The target is a bacterial plasmid stabilization system protein, or possibly one domain of it. The site spans a helical face, where hydrophobic and acidic side chains mix, and a neighboring strand.

Target sequence: MRIIWSPLAVESVTEIAEYISQDKPSAAEKWVDTIFSKVEQLKSSPALGRIVPEISNDKFRELIYGNYRVIYRIEQSQISILTIRHGKQILPVEEIME

The binder is a nanobody, with the starting sequence: QGQLVESGGGLVQPGGSLRLSCADAGSGSISIFMGWYRQAPGKERELVARISLRGITIYADFVKGRFTISRDNAKSTLYLQMNSLKPEDTAMYYCAKLAIGIETEGERYWGQGTRVTVSA

Folding the sequences together gives this model.
Amino acid sequence: MRIIWSPLAVESVTEIAEYISQDKPSAAEKWVDTIFSKVEQLKSSPALGRIVPEISNDKFRELIYGNYRVIYRIEQSQISILTIRHGKQILPVEEIME
Amino acid sequence: QGQLVESGGGLVQPGGSLRLSCADAGSGSISIFMGWYRQAPGKERELVARISLRGITIYADFVKGRFTISRDNAKSTLYLQMNSLKPEDTAMYYCAKLAIGIETEGERYWGQGTRVTVSA
Repeated sequence: MRIIWSPLAVESVTEIAEYISQDKPSAAEKWVDTIFSKVEQLKSSPALGRIVPEISNDKFRELIYGNYRVIYRIEQSQISILTIRHGKQILPVEEIME
Repeated sequence: QGQLVESGGGLVQPGGSLRLSCADAGSGSISIFMGWYRQAPGKERELVARISLRGITIYADFVKGRFTISRDNAKSTLYLQMNSLKPEDTAMYYCAKLAIGIETEGERYWGQGTRVTVSA
């Protein structure tokens, strides 16, 4: 299955990596590489992530890396990366499900 | 790899300056980071400087204000201005980008490198 990154997810990766970079530039490099590596695994294993507990819909799943949640949706022929959030942030369910 | 082309390396005396350029011929993707890395013989490749899509810059500690990374979006070109060069800066310098695209999942791309030699 191919991976599609939403504009919100691209912005999220950028903002989080910039935040990490201000403290530890090498940690930001590792974080980004790890995020991409985990997302790549979804091509062969779409259901690898757990169901998003805030959403009662098994098409919406998440990969966890540290305190970050990679929110994605399983579609018929593709996987959409919807957003990346810190685990303490309230998930904007309505915006995600649009 | 054939999308990034570095230039501007060469031989320079200590205290001298060089400006490295990296032309990005790629299209259809978003470069969320671009940066310069270096590798001296027998050493691992290390970050020199990086600039984000929004212009946020990061420098390695050894740079100590001597280098400036910049980006010309109209020319799709990344620069590294290197001043007060030291023999320890002798290395192969690589341009790299981290891109996300509709047709390409997040990938790190590397140029071929340009050699910088600092010696008396």

Every structure and binding outcome here is computed rather than measured. Residues are numbered sequentially along each chain, not by an antibody scheme. Each design makes one replacement in the best design so far and is compared with it.

## Design 1: position 105

With glycine in place of Glu105 in CDR3, the complex shows improved predicted binding. The starting nanobody cannot be placed reliably, so its contacts are unknown. Gly105 only grazes the target's Ile3 and Trp5, suggesting that the benefit comes from shedding charge or bulk, or from a more flexible loop. Gly105 is carried forward.

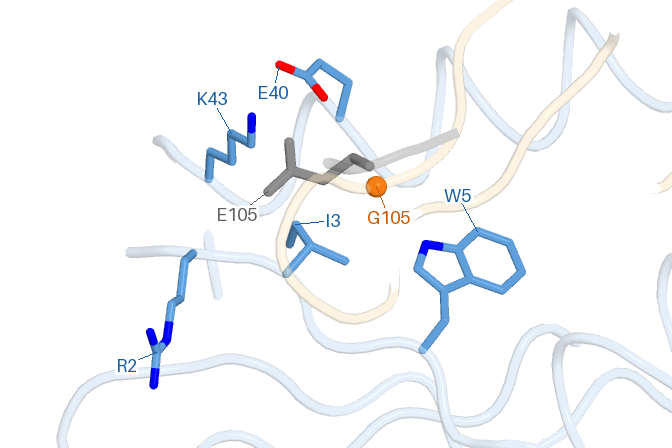
Glycine (orange) in place of Glu105 (gray), with the target's Arg2, Ile3, Trp5, Glu40 and Lys43 in blue. The close-ups each come from a single predicted structure, whose polar contacts are dashed; the discussion ignores those that don't recur across predictions.

## Design 2: position 56

Serine in place of Ile56 in CDR2 has a neutral influence on modelled binding. Either side chain rests against the target's Glu18. The binder's Arg50 loses its hydrogen bond to the backbone of target Pro25, at no evident cost. Ile56 stays.

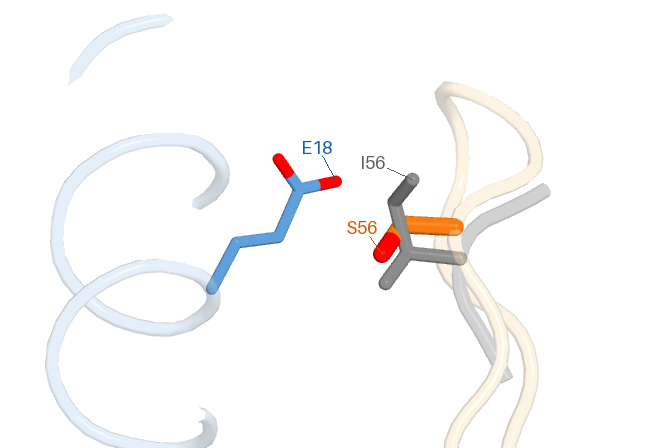
Serine in place of Ile56, beside the target's Glu18.

## Design 3: position 54

Incorporating lysine in place of Arg54 in CDR2 is predicted to boost affinity greatly. Arginine lies against the target's Thr14 and Glu18 and forms salt bridges with Glu15 and Glu18. Lysine keeps only Glu18, touching it and hydrogen bonding to it through the binder's backbone.

Elsewhere, the binder's Ile32 now meets target Val32, and its Phe33 meets target Ala28 and Glu29, while its Tyr37, Arg50 and Ser52 give up contacts. The gain may come from this reseating of CDR1 more than from lysine itself. Lys54 is kept.

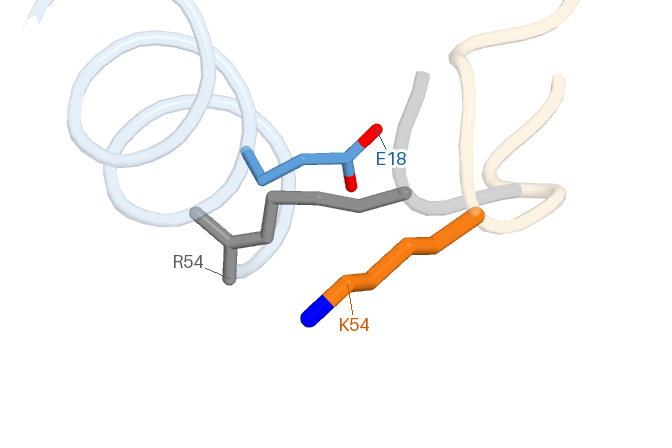
Lysine in place of Arg54 near the target's Glu18, with the old binder laid onto the new pose.

## Design 4: position 98

With isoleucine in place of Leu98 in CDR3, predicted binding is essentially unchanged. Leucine sits against the target's Val32 and Phe36, and its similarly sized isomer trades Val32 for Glu29. The binder's Ile32 also loses target Val32, while its Ile100 gains target Val13. Leu98 stays.

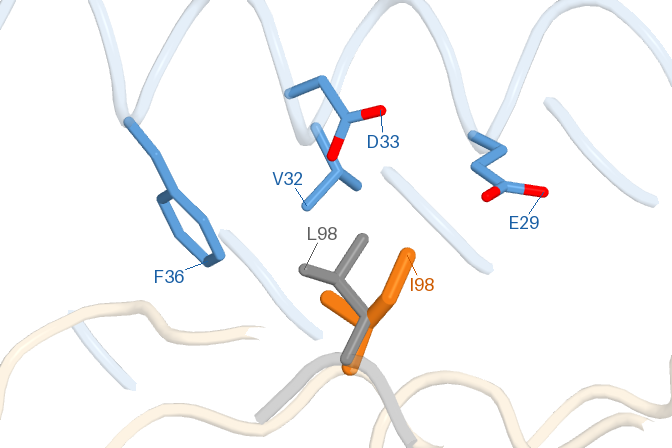
Isoleucine in place of Leu98, with the target's Glu29, Val32, Asp33 and Phe36.

## Design 5: position 107

Lysine in place of Glu107 in CDR3 favors binding in the prediction. Both residues merely brush the target's Phe36, so direct contacts do not explain the gain. A positive charge may suit this acidic face better, even at a distance. Lys107 is carried forward.

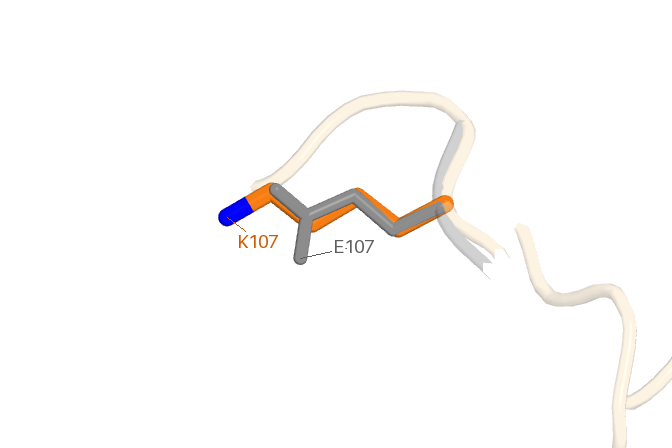
Lysine in place of Glu107, with no target residue close enough to draw.

## Design 6: position 33

Incorporating glutamine in place of Phe33 in CDR1 is expected to reduce affinity sharply. The phenyl ring nestles against the target's Ala17, Ala28 and Glu29, whereas the glutamine design has no dependable placement. A flexible polar amide is probably a poor cover for the nonpolar surface around those alanines. Phe33 stays.

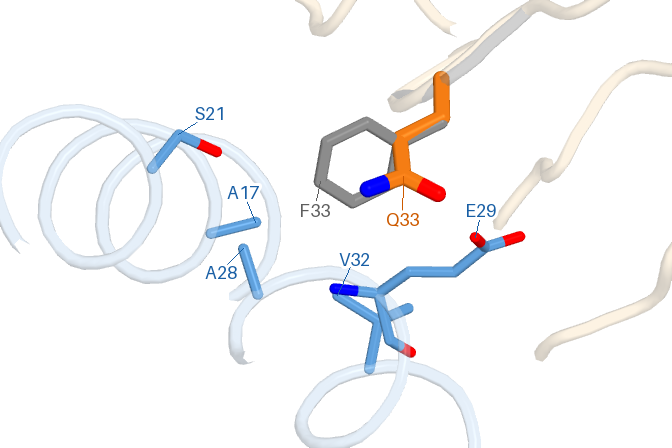
Glutamine in place of Phe33, laid onto the earlier pose, with the target's Ala17, Ala28 and Glu29.

## Design 7: position 98

With phenylalanine in place of Leu98, the complex shows severely impaired predicted binding. The ring keeps the target's Val32 and Phe36 and also reaches Glu29 and Asp33, and the binder's Phe33 gains target Val32. More contact need not mean a better fit: the bulky ring may crowd the acidic residues or shield them from water. Leu98 is retained.

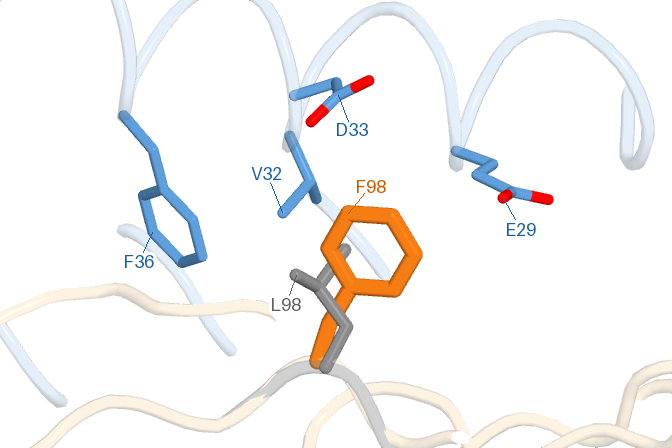
Phenylalanine in place of Leu98, with the target's Glu29, Val32, Asp33 and Phe36.

## Design 8: position 54

Arginine in place of Lys54 has a neutral influence on predicted binding. It keeps both the packing and the backbone hydrogen bond to the target's Glu18. Reversing design 3 thus costs little now that Lys107 is present, which suggests that a replacement's effect depends on the surrounding sequence and pose. Lys54 stays.

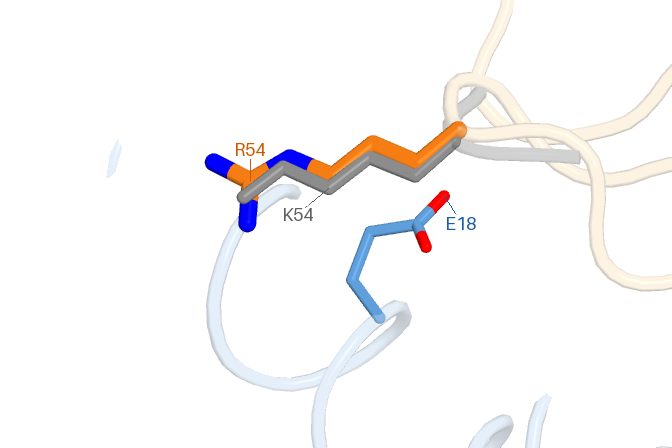
Arginine in place of Lys54, beside the target's Glu18.

## Design 9: position 102

Incorporating valine in place of Ile102 in CDR3 is not expected to alter affinity appreciably. Both touch the target's Pro7 and form a backbone-to-backbone hydrogen bond with its Trp5. Neither interaction seems to need isoleucine's extra carbon. Ile102 stays.

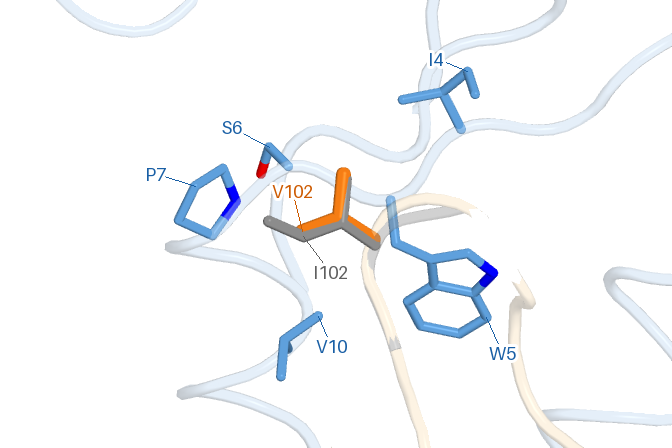
Valine in place of Ile102, with the target's Trp5, Pro7 and their neighbors.

## Design 10: position 50

With lysine in place of Arg50 in CDR2, computed binding is about the same. Lysine preserves the packing and salt bridge with the target's Glu29 but drops the hydrogen bond to the backbone of its Pro25, which again looks dispensable. Arg50 stays.

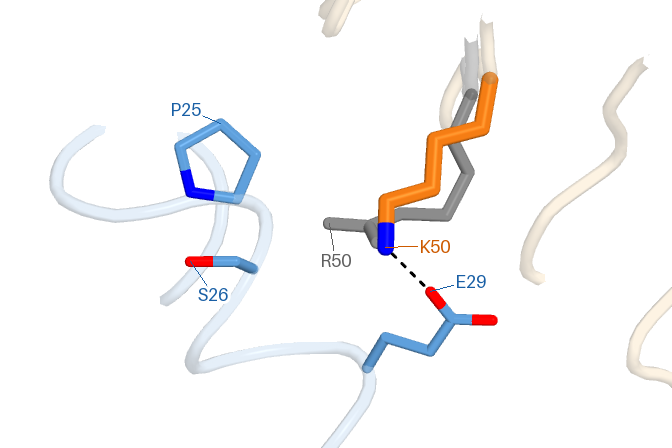
Lysine in place of Arg50, with the target's Pro25, Ser26 and Glu29.

## Design 11: position 52

Valine in place of Ser52 in CDR2 strongly disfavors modelled binding. Serine's hydroxyl hydrogen bonds to the target's Glu18; valine cannot, and leans on target Ser21 instead. The binder's Lys54 swaps its backbone hydrogen bond to Glu18 for a salt bridge, and its Ile30 and Ile56 lose contacts. New packing by its Phe33 and Leu53 does not compensate, so a small polar residue seems important here. Ser52 stays.

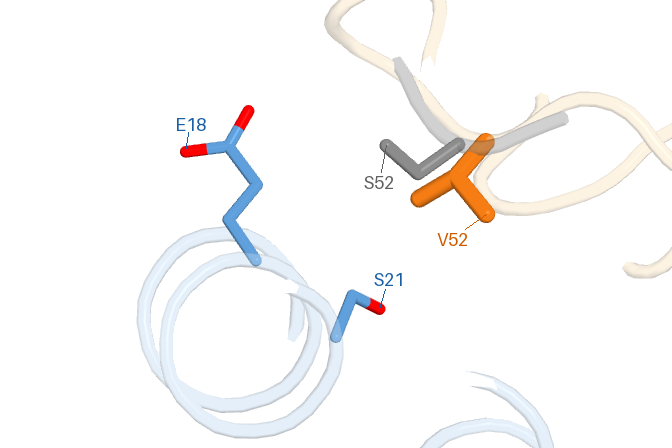
Valine in place of Ser52, with the target's Glu18 and Ser21.

## Design 12: position 106

Incorporating arginine in place of Gly106 in CDR3 is predicted to reduce affinity greatly. Glycine skims the target's Trp5 and Phe36, while arginine presses on Phe36 and Asp33 and forms a salt bridge with the latter. However, the binder's Leu98 loses target Val32 and Phe36, and its Ile100 loses target Trp5. That hydrophobic packing probably matters more than the new charge pair. Gly106 is retained.

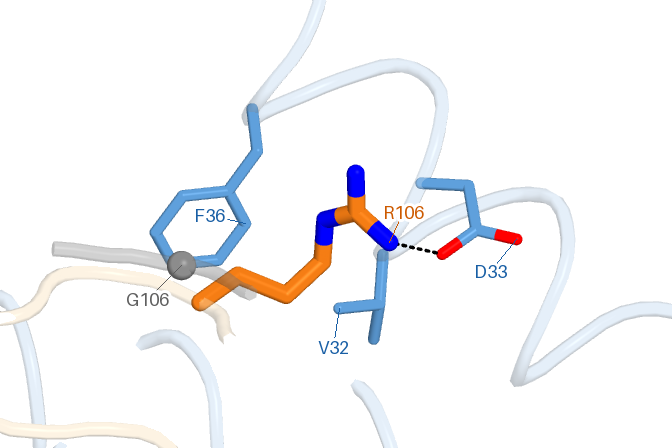
Arginine in place of Gly106, with the target's Val32, Asp33 and Phe36.

## Design 13: position 50

With asparagine in place of Arg50, the complex shows roughly unchanged predicted binding. A hydrogen bond to the target's Glu29 stands in for arginine's salt bridge, packing and bond to target Pro25. A polar partner for Glu29 appears sufficient, even without a charge. Arg50 stays.

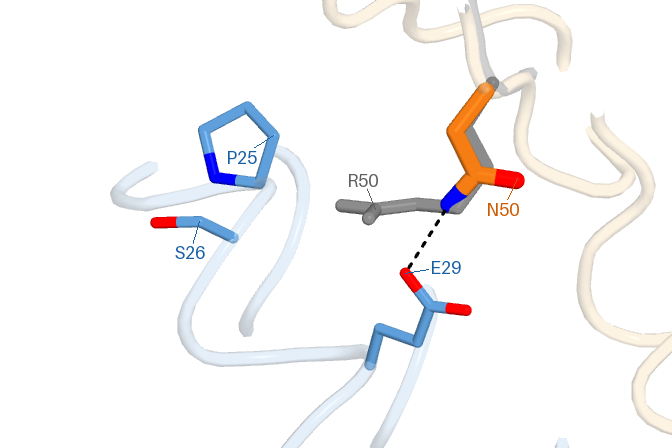
Asparagine in place of Arg50, with the target's Pro25, Ser26 and Glu29.

## Design 14: position 33

Tyrosine in place of Phe33 strongly disfavors predicted binding. Tyrosine still touches the target's Ala17 and adds a hydrogen bond to its backbone, but loses Ala28 and Glu29. The binder's Ile30 and Ile32 lose their packing, and its Lys54 loses the backbone hydrogen bond. There is apparently no room for a hydroxyl without disturbing the neighbors. Phe33 stays.

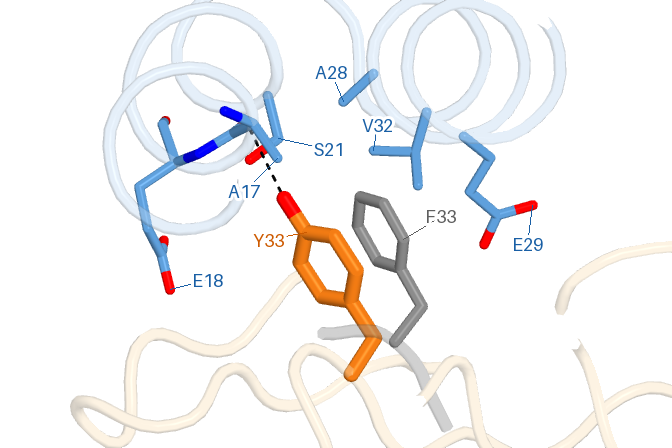
Tyrosine in place of Phe33, with the target's Ala17, Ala28, Glu29 and nearby residues.

## Design 15: position 56

Incorporating valine in place of Ile56 is expected to leave affinity much as it is. Both lie against the target's Ser21, Gln22 and Pro25, so the shorter side chain seems to cover this patch adequately. Ile56 stays.

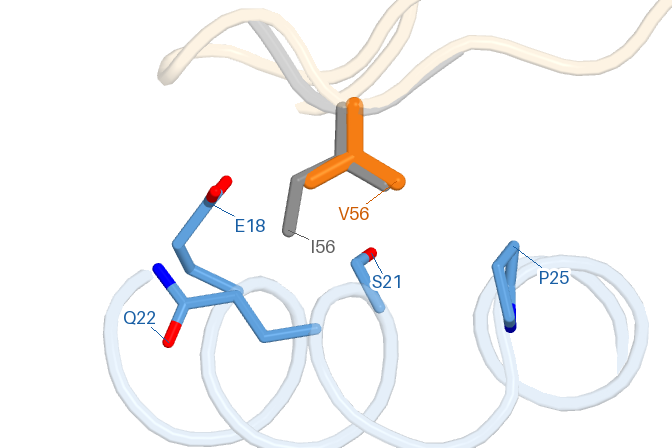
Valine in place of Ile56, with the target's Glu18, Ser21, Gln22 and Pro25.

## Design 16: position 32

With glutamate in place of Ile32 in CDR1, modelled binding is severely impaired. Isoleucine contacts the target's Val32, whereas glutamate meets its Val10 in a shifted pose. The binder's Phe33 slides from target Ala28 and Glu29 toward Thr14 and Glu18. The cost of burying a charge against a nonpolar surface may drive the shift. Ile32 is retained.

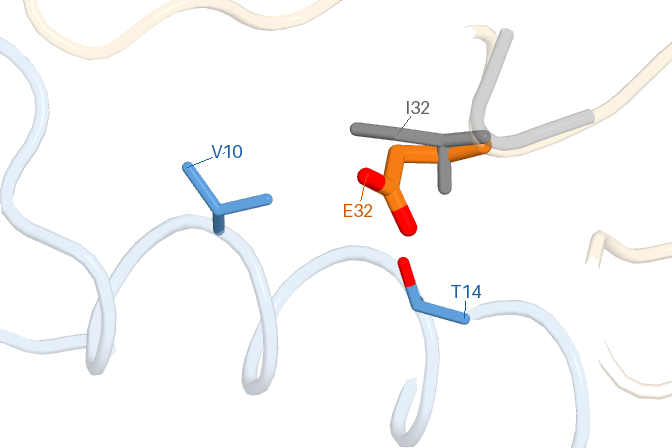
Glutamate in place of Ile32 near the target's Val10 and Thr14, with the old binder laid onto the new pose.

## Design 17: position 103

Tyrosine in place of Glu103 in CDR3 has a neutral influence on computed binding. A salt bridge with the target's Arg2 gives way to packing against its Ile4, apparently an even trade. Glu103 stays.

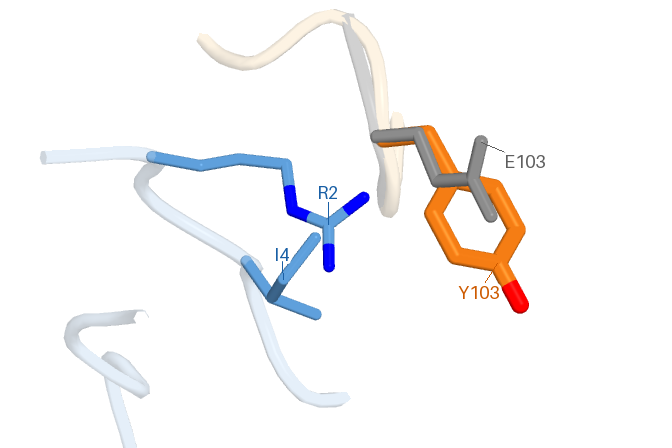
Tyrosine in place of Glu103, with the target's Arg2 and Ile4.

## The final design and the target's preferences

The best design overall is design 5, which carries Gly105, Lys54 and Lys107. It is predicted to bind far better than the start, with a confidently modelled interface.

Final sequence: QGQLVESGGGLVQPGGSLRLSCADAGSGSISIFMGWYRQAPGKERELVARISLKGITIYADFVKGRFTISRDNAKSTLYLQMNSLKPEDTAMYYCAKLAIGIETGGKRYWGQGTRVTVSA

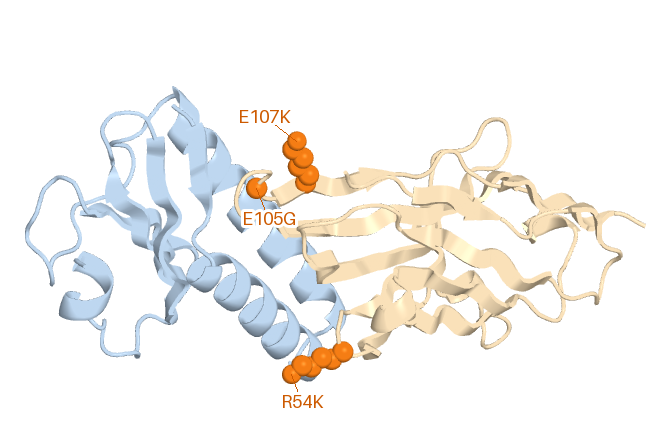
The final complex, with the target pale blue, the binder pale orange and the side chains that differ from the start as orange spheres.

The predictions favor a closely fitted hydrophobic center. In CDR1, this means phenylalanine at 33 over the target's Ala17 and Ala28, with isoleucines at 30 and 32 against target Val10 and Val32. In CDR3, leucine or isoleucine at 98 meets target Phe36, Ile100 covers target Trp5, Val10 and Phe36, and isoleucine or valine at 102 pairs its backbone with the target's strand.

Around that center, they favor polar partners for the target's acids. Its Glu18 takes hydrogen bonds from binder Ser52 and from the backbone of lysine or arginine at 54. Its Glu29 accepts arginine, lysine or asparagine at binder position 50 and, like its Asp33, pairs with binder Arg108, which is not varied here. Glycine at 105 and lysine at 107 are preferred to glutamate, while binder positions 56 and 103 tolerate the replacements tried.

In the binder, the predictions argue against polar groups at 33, a negative charge at 32, a branched nonpolar residue at 52, and added bulk at 98 or 106. A new hydrogen bond or salt bridge appears to be a poor bargain when it displaces the central packing.